# A nanobody against a cyanobacterial STAS domain protein

Target, a STAS domain-containing protein from Cyanophyceae: MSFAIRVIKPSSFLSVAATNLFLTEIKKAIASNAAIVLVDFERIPSMSSANFLTVVKALKLVRSSGCKLFLCSLSQQIRMLFELTGLDQVVTILSDADEFAAYVQMQRATVEVPRQPKVEIEATQVDALKLAS

Starting nanobody (VHH): QVQLVESGGGLVQAGGSLRLSCAASGSDLTFISMGWYRQAPGKQREVVATSLYNGQTLYADSVKGRFTISRDNDKNTVDLQMNNLKPEDTADYYCRAATSSYRRGGSAYWGQGTQVTVSS

Numbering is sequential along each chain, with no antibody scheme applied. All structures and binding effects here are computed estimates that only experiments could confirm.

The site combines target loops around E42–S46, S73–S75 and T92–D96 with helical surfaces bearing R79, E99, Y103 and M106. Initially, the nanobody's CDR3 lies against the first two loops and reaches target D96 and E99, CDR2 spans from target R79 to Y103, and the framework covers target A102 and M106.

## Step 1: A98→P and S101→E

With these two CDR3 substitutions, the nanobody is predicted to bind much more weakly. S101 hydrogen-bonds to target S73 and pairs backbones with S95, whereas E101 finds no stable partner, perhaps repelled by target D96. P98 sits more closely against target S95 than alanine does, but neighbouring CDR3 hydrogen bonds disappear. Either change could be responsible, and neither is kept.

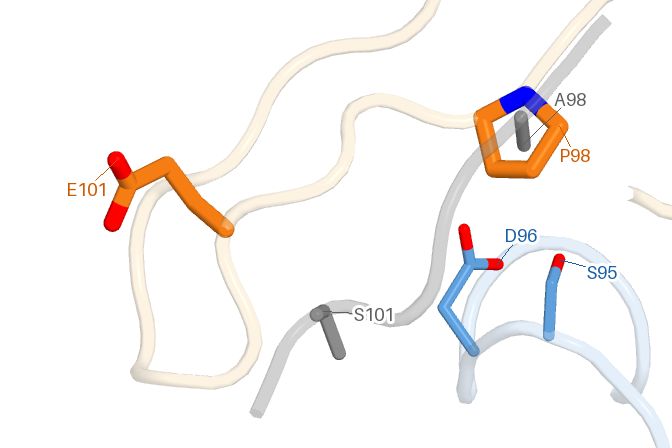
A98→P and S101→E near target S95 and D96, with the old binder overlaid on the new pose; old side chains are gray, new ones orange and target residues blue. The close-ups each come from a single predicted structure, whose polar contacts are dashed; only those that persist from model to model count as bonds in the text.

## Step 2: Y53→H

Histidine at this CDR2 position ranks about level with the starting design. Tyrosine rests against target R79 and I93, while the smaller ring only grazes R79 and E83. That packing apparently contributes little, though with nothing gained, Y53 stays.

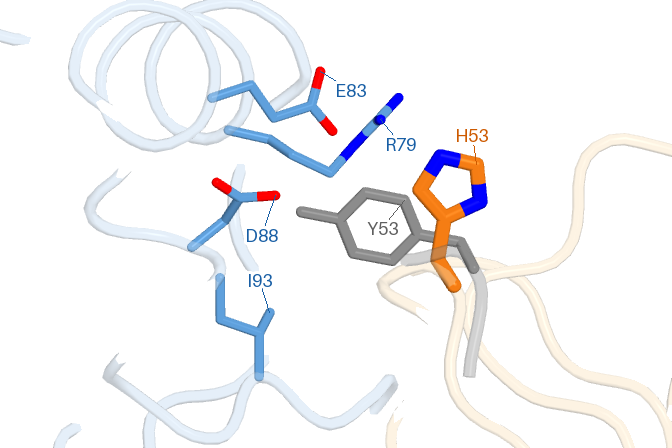
Y53→H among target R79, E83, D88 and I93.

## Step 3: R96→F

This single CDR3 substitution is predicted to impair binding severely and is rejected. R96 forms salt bridges with target D96 and E99, and with phenylalanine the nanobody cannot be placed reliably. A neutral ring offers those carboxylates neither charge nor hydrogen-bond donors, which probably explains the loss.

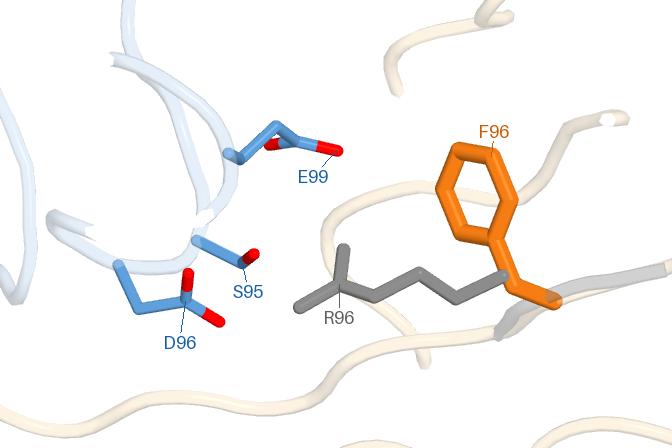
R96→F, overlaid on the earlier pose, beside target S95, D96 and E99.

## Step 4: S33→N, L52→Y and G105→L

The variant, changed once in each CDR, ranks far lower and is dropped. Originally S33 hydrogen-bonds to target E99, L52 lies against target L94, and G105 has no lasting contact. All three replacements are larger, so crowding is plausible, but the resulting pose is too uncertain to show where.

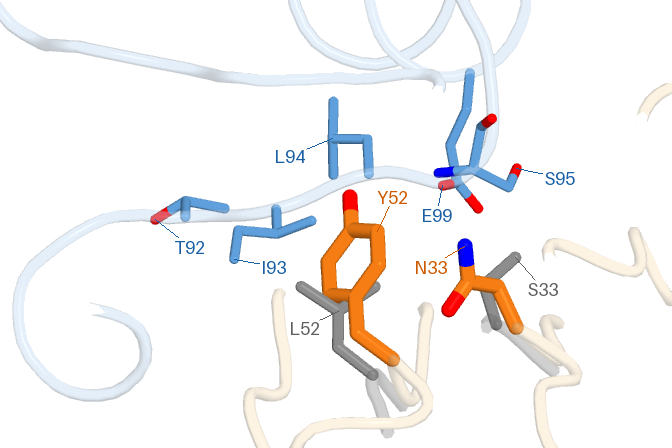
S33→N and L52→Y, overlaid on the earlier pose, near target T92–S95 and E99.

## Step 5: D28→S, Y102→W and Y109→R

This combination underperforms badly in silico, so the starting design stands. Binder positions 28 (CDR1) and 109 (CDR3) are out of steady contact before and after. Y102, in CDR3, nestles against target E42, I44, P45 and S75; tryptophan loses all of this, the pose shifts, and binder S101 gives up its hydrogen bonds. The larger ring may fit poorly, although indirect effects of the two charge changes remain possible.

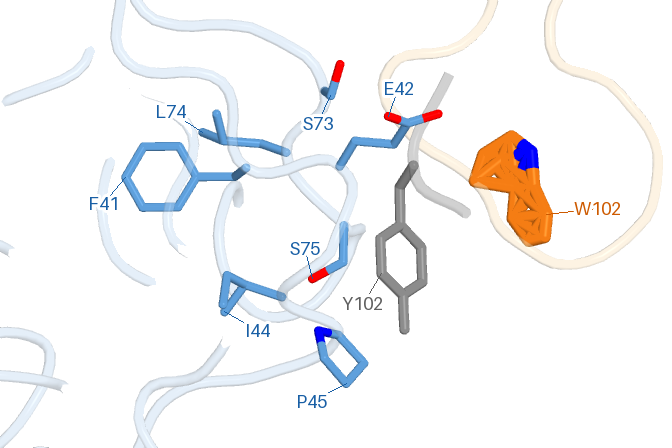
Y102→W near target E42, I44, P45 and S73–S75.

## Step 6: T99→D, S100→N and R104→T

Together these CDR3 substitutions are predicted to weaken binding, and they are discarded. N100 preserves serine's hydrogen bond to the target L74 backbone and adds packing. The clearest loss is R104's salt bridge with target E42, which threonine cannot replace. Binder position 99 remains peripheral, but aspartate brings negative charge near target D96, so a less favorable charge balance may be the common theme.

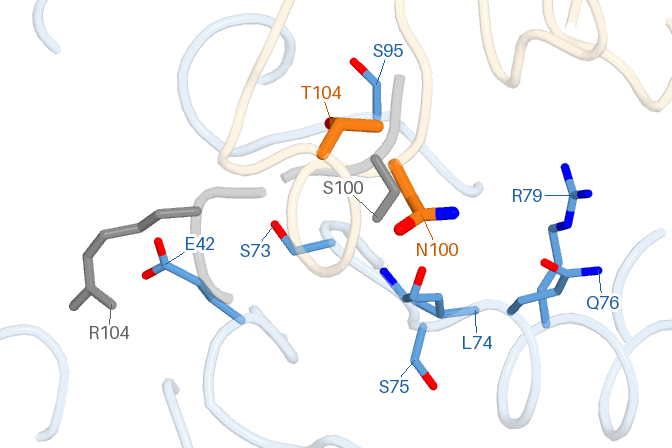
S100→N and R104→T near target E42, S73–Q76, R79 and S95.

## Step 7: Y53→S and G106→P

The pair, in CDR2 and CDR3, is predicted to improve binding and gives the best design so far. S53 trades tyrosine's packing for a hydrogen bond to target R79. P106 settles against target S73 and S95, where glycine made no steady contact, and may also stiffen the loop.

The pose shifts as well. Binder S101 now pairs backbones with target Q76 instead of S95, Y102 reaches target Q77, and R96 adds a hydrogen bond to target S95. The gain cannot be assigned to either substitution alone.

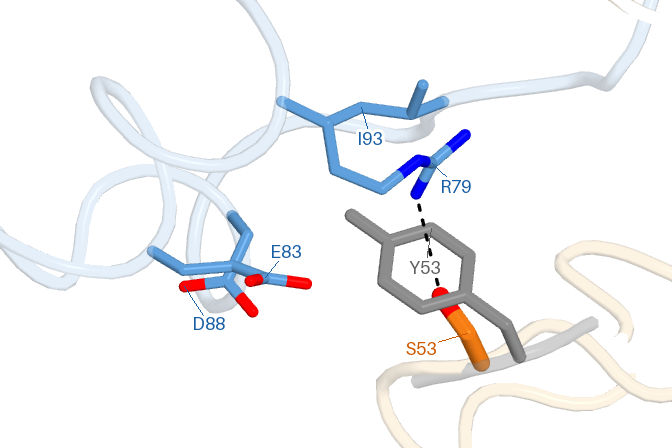
Y53→S among target R79, E83, D88 and I93.

## Step 8: L58→I, R96→Y and A98→I

Compared with the step 7 design, this variant ranks far lower and is set aside. L58, in CDR2, packs against target Y103 and makes a backbone hydrogen bond to it, while A98 in CDR3 merely brushes target S95. No reliable pose emerges to show what the isoleucines do. Losing R96's salt bridges could suffice, given step 3.

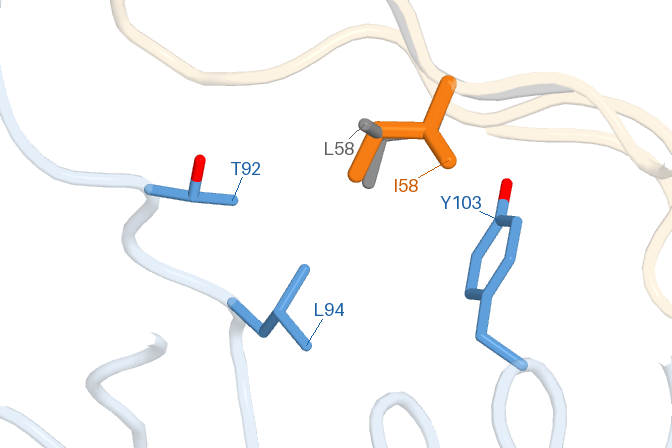
L58→I, overlaid on the earlier pose, beside target T92, L94 and Y103.

## Step 9: L52→Y

On its own, this CDR2 substitution is predicted to make binding much weaker. Leucine makes a hydrophobic contact with target L94, and tyrosine leaves no trustworthy model of the complex. The space probably cannot accept a long, rigid ring, which might also account for step 4. L52 is retained.

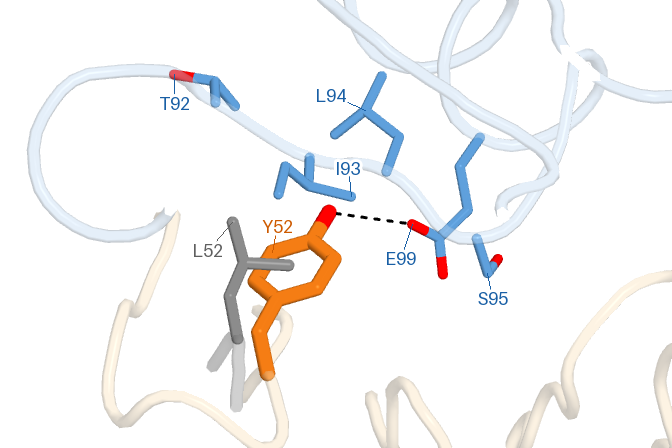
L52→Y near target T92–S95 and E99.

## Step 10: N54→Y, Y59→Q and P106→S

These substitutions, two in CDR2 and one in CDR3, underperform by a wide margin in silico and are not kept. N54 hydrogen-bonds to the target D88 backbone; tyrosine instead bonds to E83 and leans on both acids. Binder position 59 stays marginal, and S106 loses proline's packing. As the pose shifts, binder V47 and T50 lose target Y103, and the new contacts elsewhere apparently do not compensate.

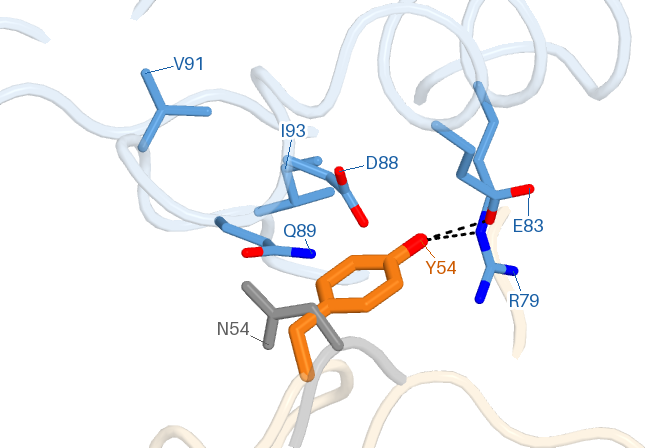
N54→Y among target R79, E83, D88, Q89, V91 and I93.

## Step 11: N54→V and L58→D

A much lower rank follows this CDR2 pair, which is rejected. Valine's side chain cannot reproduce N54's hydrogen bond to the target D88 backbone, and aspartate puts a charge where leucine covered the ring of target Y103. Both are plausible costs, but there is no dependable pose to distinguish them.

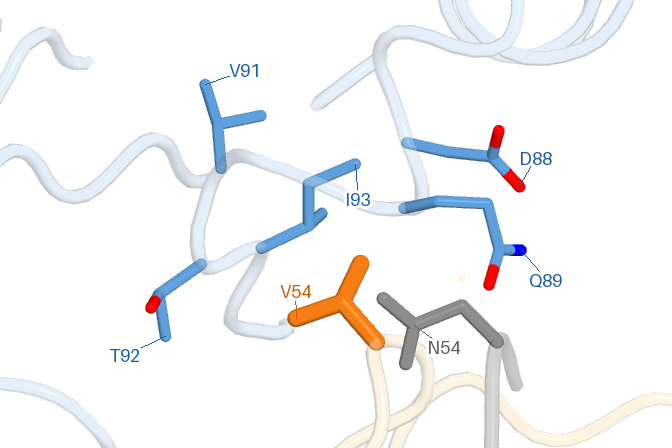
N54→V near target D88, Q89 and V91–I93.

## Step 12: T50→I, Q56→L and G105→L

Binding is predicted to be much weaker with these three, and the step 7 design remains. In CDR2, T50 and Q56 hydrogen-bond to target Y103 and T92, respectively. I50 packs against target M106 instead, and L56 hardly reaches T92. In CDR3, L105 loses even glycine's faint contact with target S73–S75. The pose shifts and framework contacts loosen, suggesting that the polar groups help to position the nanobody.

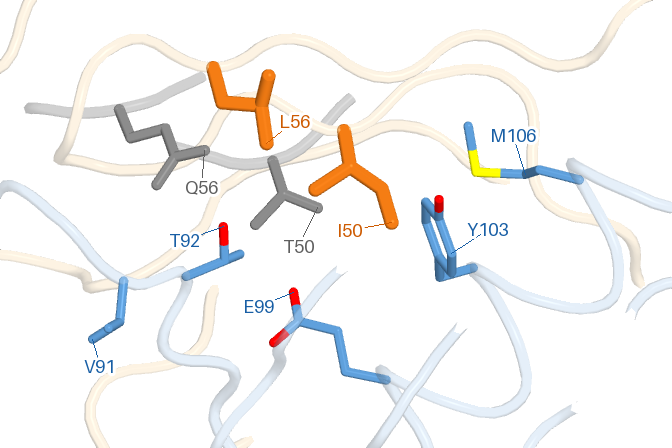
T50→I and Q56→L near target V91, T92, E99, Y103 and M106.

## Step 13: N54→T and Y102→L

The variant ranks lower than the best design so far and is dropped. T54 in CDR2 touches target D88 but lacks asparagine's hydrogen bond. In CDR3, Y102 pairs backbones with target Q76 and Q77 and packs against Q77 and M80, whereas leucine only skims Q76. The ring may help hold that backbone in place, though its effect is not isolated. Binder T50 also loses target Y103.

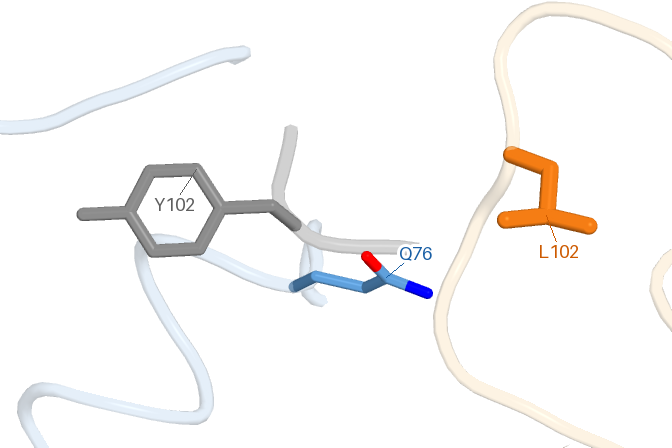
Y102→L beside target Q76, with the old binder overlaid on the new pose.

## Step 14: P106→S and S107→T

Predicted binding is essentially unchanged by this CDR3 pair, so P106 and S107 stay. Serine gives up proline's contact with target S73 but still touches S95, and it hydrogen-bonds to the S95 backbone and to D96. Binder position 107 has no steady contact either way. Polar bonds seem able to stand in for proline's packing, making P106→S an unlikely sole cause of the loss in step 10.

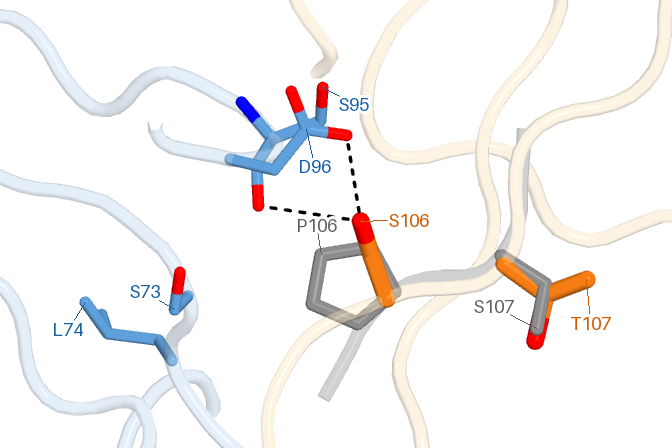
P106→S and S107→T near target S73, L74, S95 and D96.

## Step 15: R96→G and S100→G

The two CDR3 glycines are predicted to impair binding greatly and are discarded. G96 retains none of arginine's bonds to target S95, D96 and E99. The nanobody adopts a different pose, in which position 100, formerly grazing target L74–Q76, makes a backbone hydrogen bond to target S49. Loss of the charged anchor is the likely cause, perhaps compounded by a floppier loop.

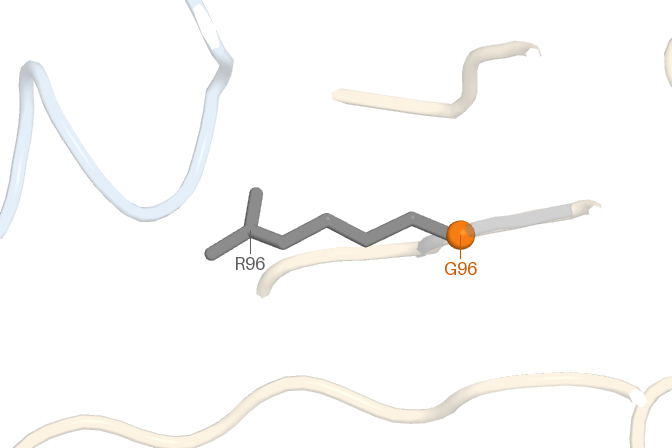
R96→G, with the old binder overlaid on the new pose and no target residue close enough to draw.

## Step 16: G105→A

With alanine at this CDR3 position, the nanobody is predicted to bind more tightly, making it the best design so far. Glycine only brushes target S73–S75, while alanine packs against E42, and neighbouring P106 exchanges target S95 for L74. A methyl group may fill a small gap or restrain the backbone. Leucine here accompanied large losses in steps 4 and 12, though never alone.

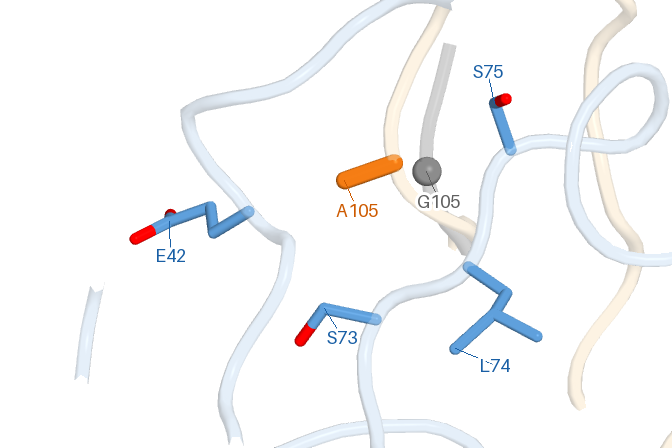
G105→A beside target E42 and S73–S75.

## Step 17: I32→A, S53→Q and R103→L

This set, one per CDR, outperforms the step 16 design in silico and is carried forward. A32 keeps isoleucine's contact with target S95 but relinquishes R79. S53 by now barely reaches R79, whereas the longer glutamine packs against it and hydrogen-bonds to both R79 and Q76. Binder position 103 moves from target P45 and S46 to P45 and Q77, with leucine offering a nonpolar partner for the proline ring.

Binder S33 also gains a hydrogen bond to target S95, and A105 moves from target E42 to S73. The three substitutions' individual contributions remain unresolved.

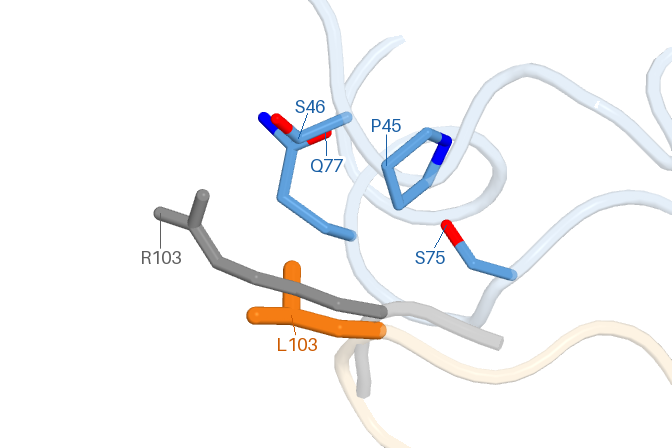
R103→L among target P45, S46, S75 and Q77.

## The final design

The step 17 design is the best overall: QVQLVESGGGLVQAGGSLRLSCAASGSDLTFASMGWYRQAPGKQREVVATSLQNGQTLYADSVKGRFTISRDNDKNTVDLQMNNLKPEDTADYYCRAATSSYLRAPSAYWGQGTQVTVSS

It carries I32→A, Y53→Q, R103→L, G105→A and G106→P. It ranks far higher than the starting nanobody, and its interface is predicted with confidence.

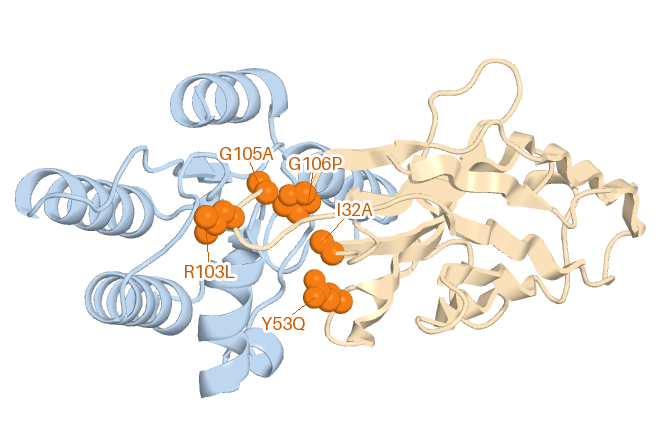
The final complex, with the target pale blue, the binder pale orange and side chains that differ from the start as orange spheres.

## What this target wants from a binder

The predictions most clearly favor arginine at binder position 96, facing target D96 and E99, and leucine at 52 against target L94. An aromatic replacement at either position is enough for a large predicted loss.

Around these anchors, they favor polar side chains: binder S33 for target S95 and E99, Q53 for Q76 and R79, N54 for the D88 backbone and Q56 for T92. Binder V47, L58 and A60 provide nonpolar cover for target A102, Y103 and M106. Support for these choices comes from modelled contacts and combined substitutions.

In CDR3, the preferred arrangement pairs the backbones of S101 and Y102 with target Q76 and Q77, places L103 against target P45, and uses compact residues at 105 and 106: alanine, then proline or possibly serine.

Beyond protecting the anchors, the predictions argue more tentatively against adding acids at binder positions 58, 99 or 101, replacing Y102, putting a bulky residue at 105, or exchanging CDR2's hydrogen-bonding side chains for hydrophobic ones.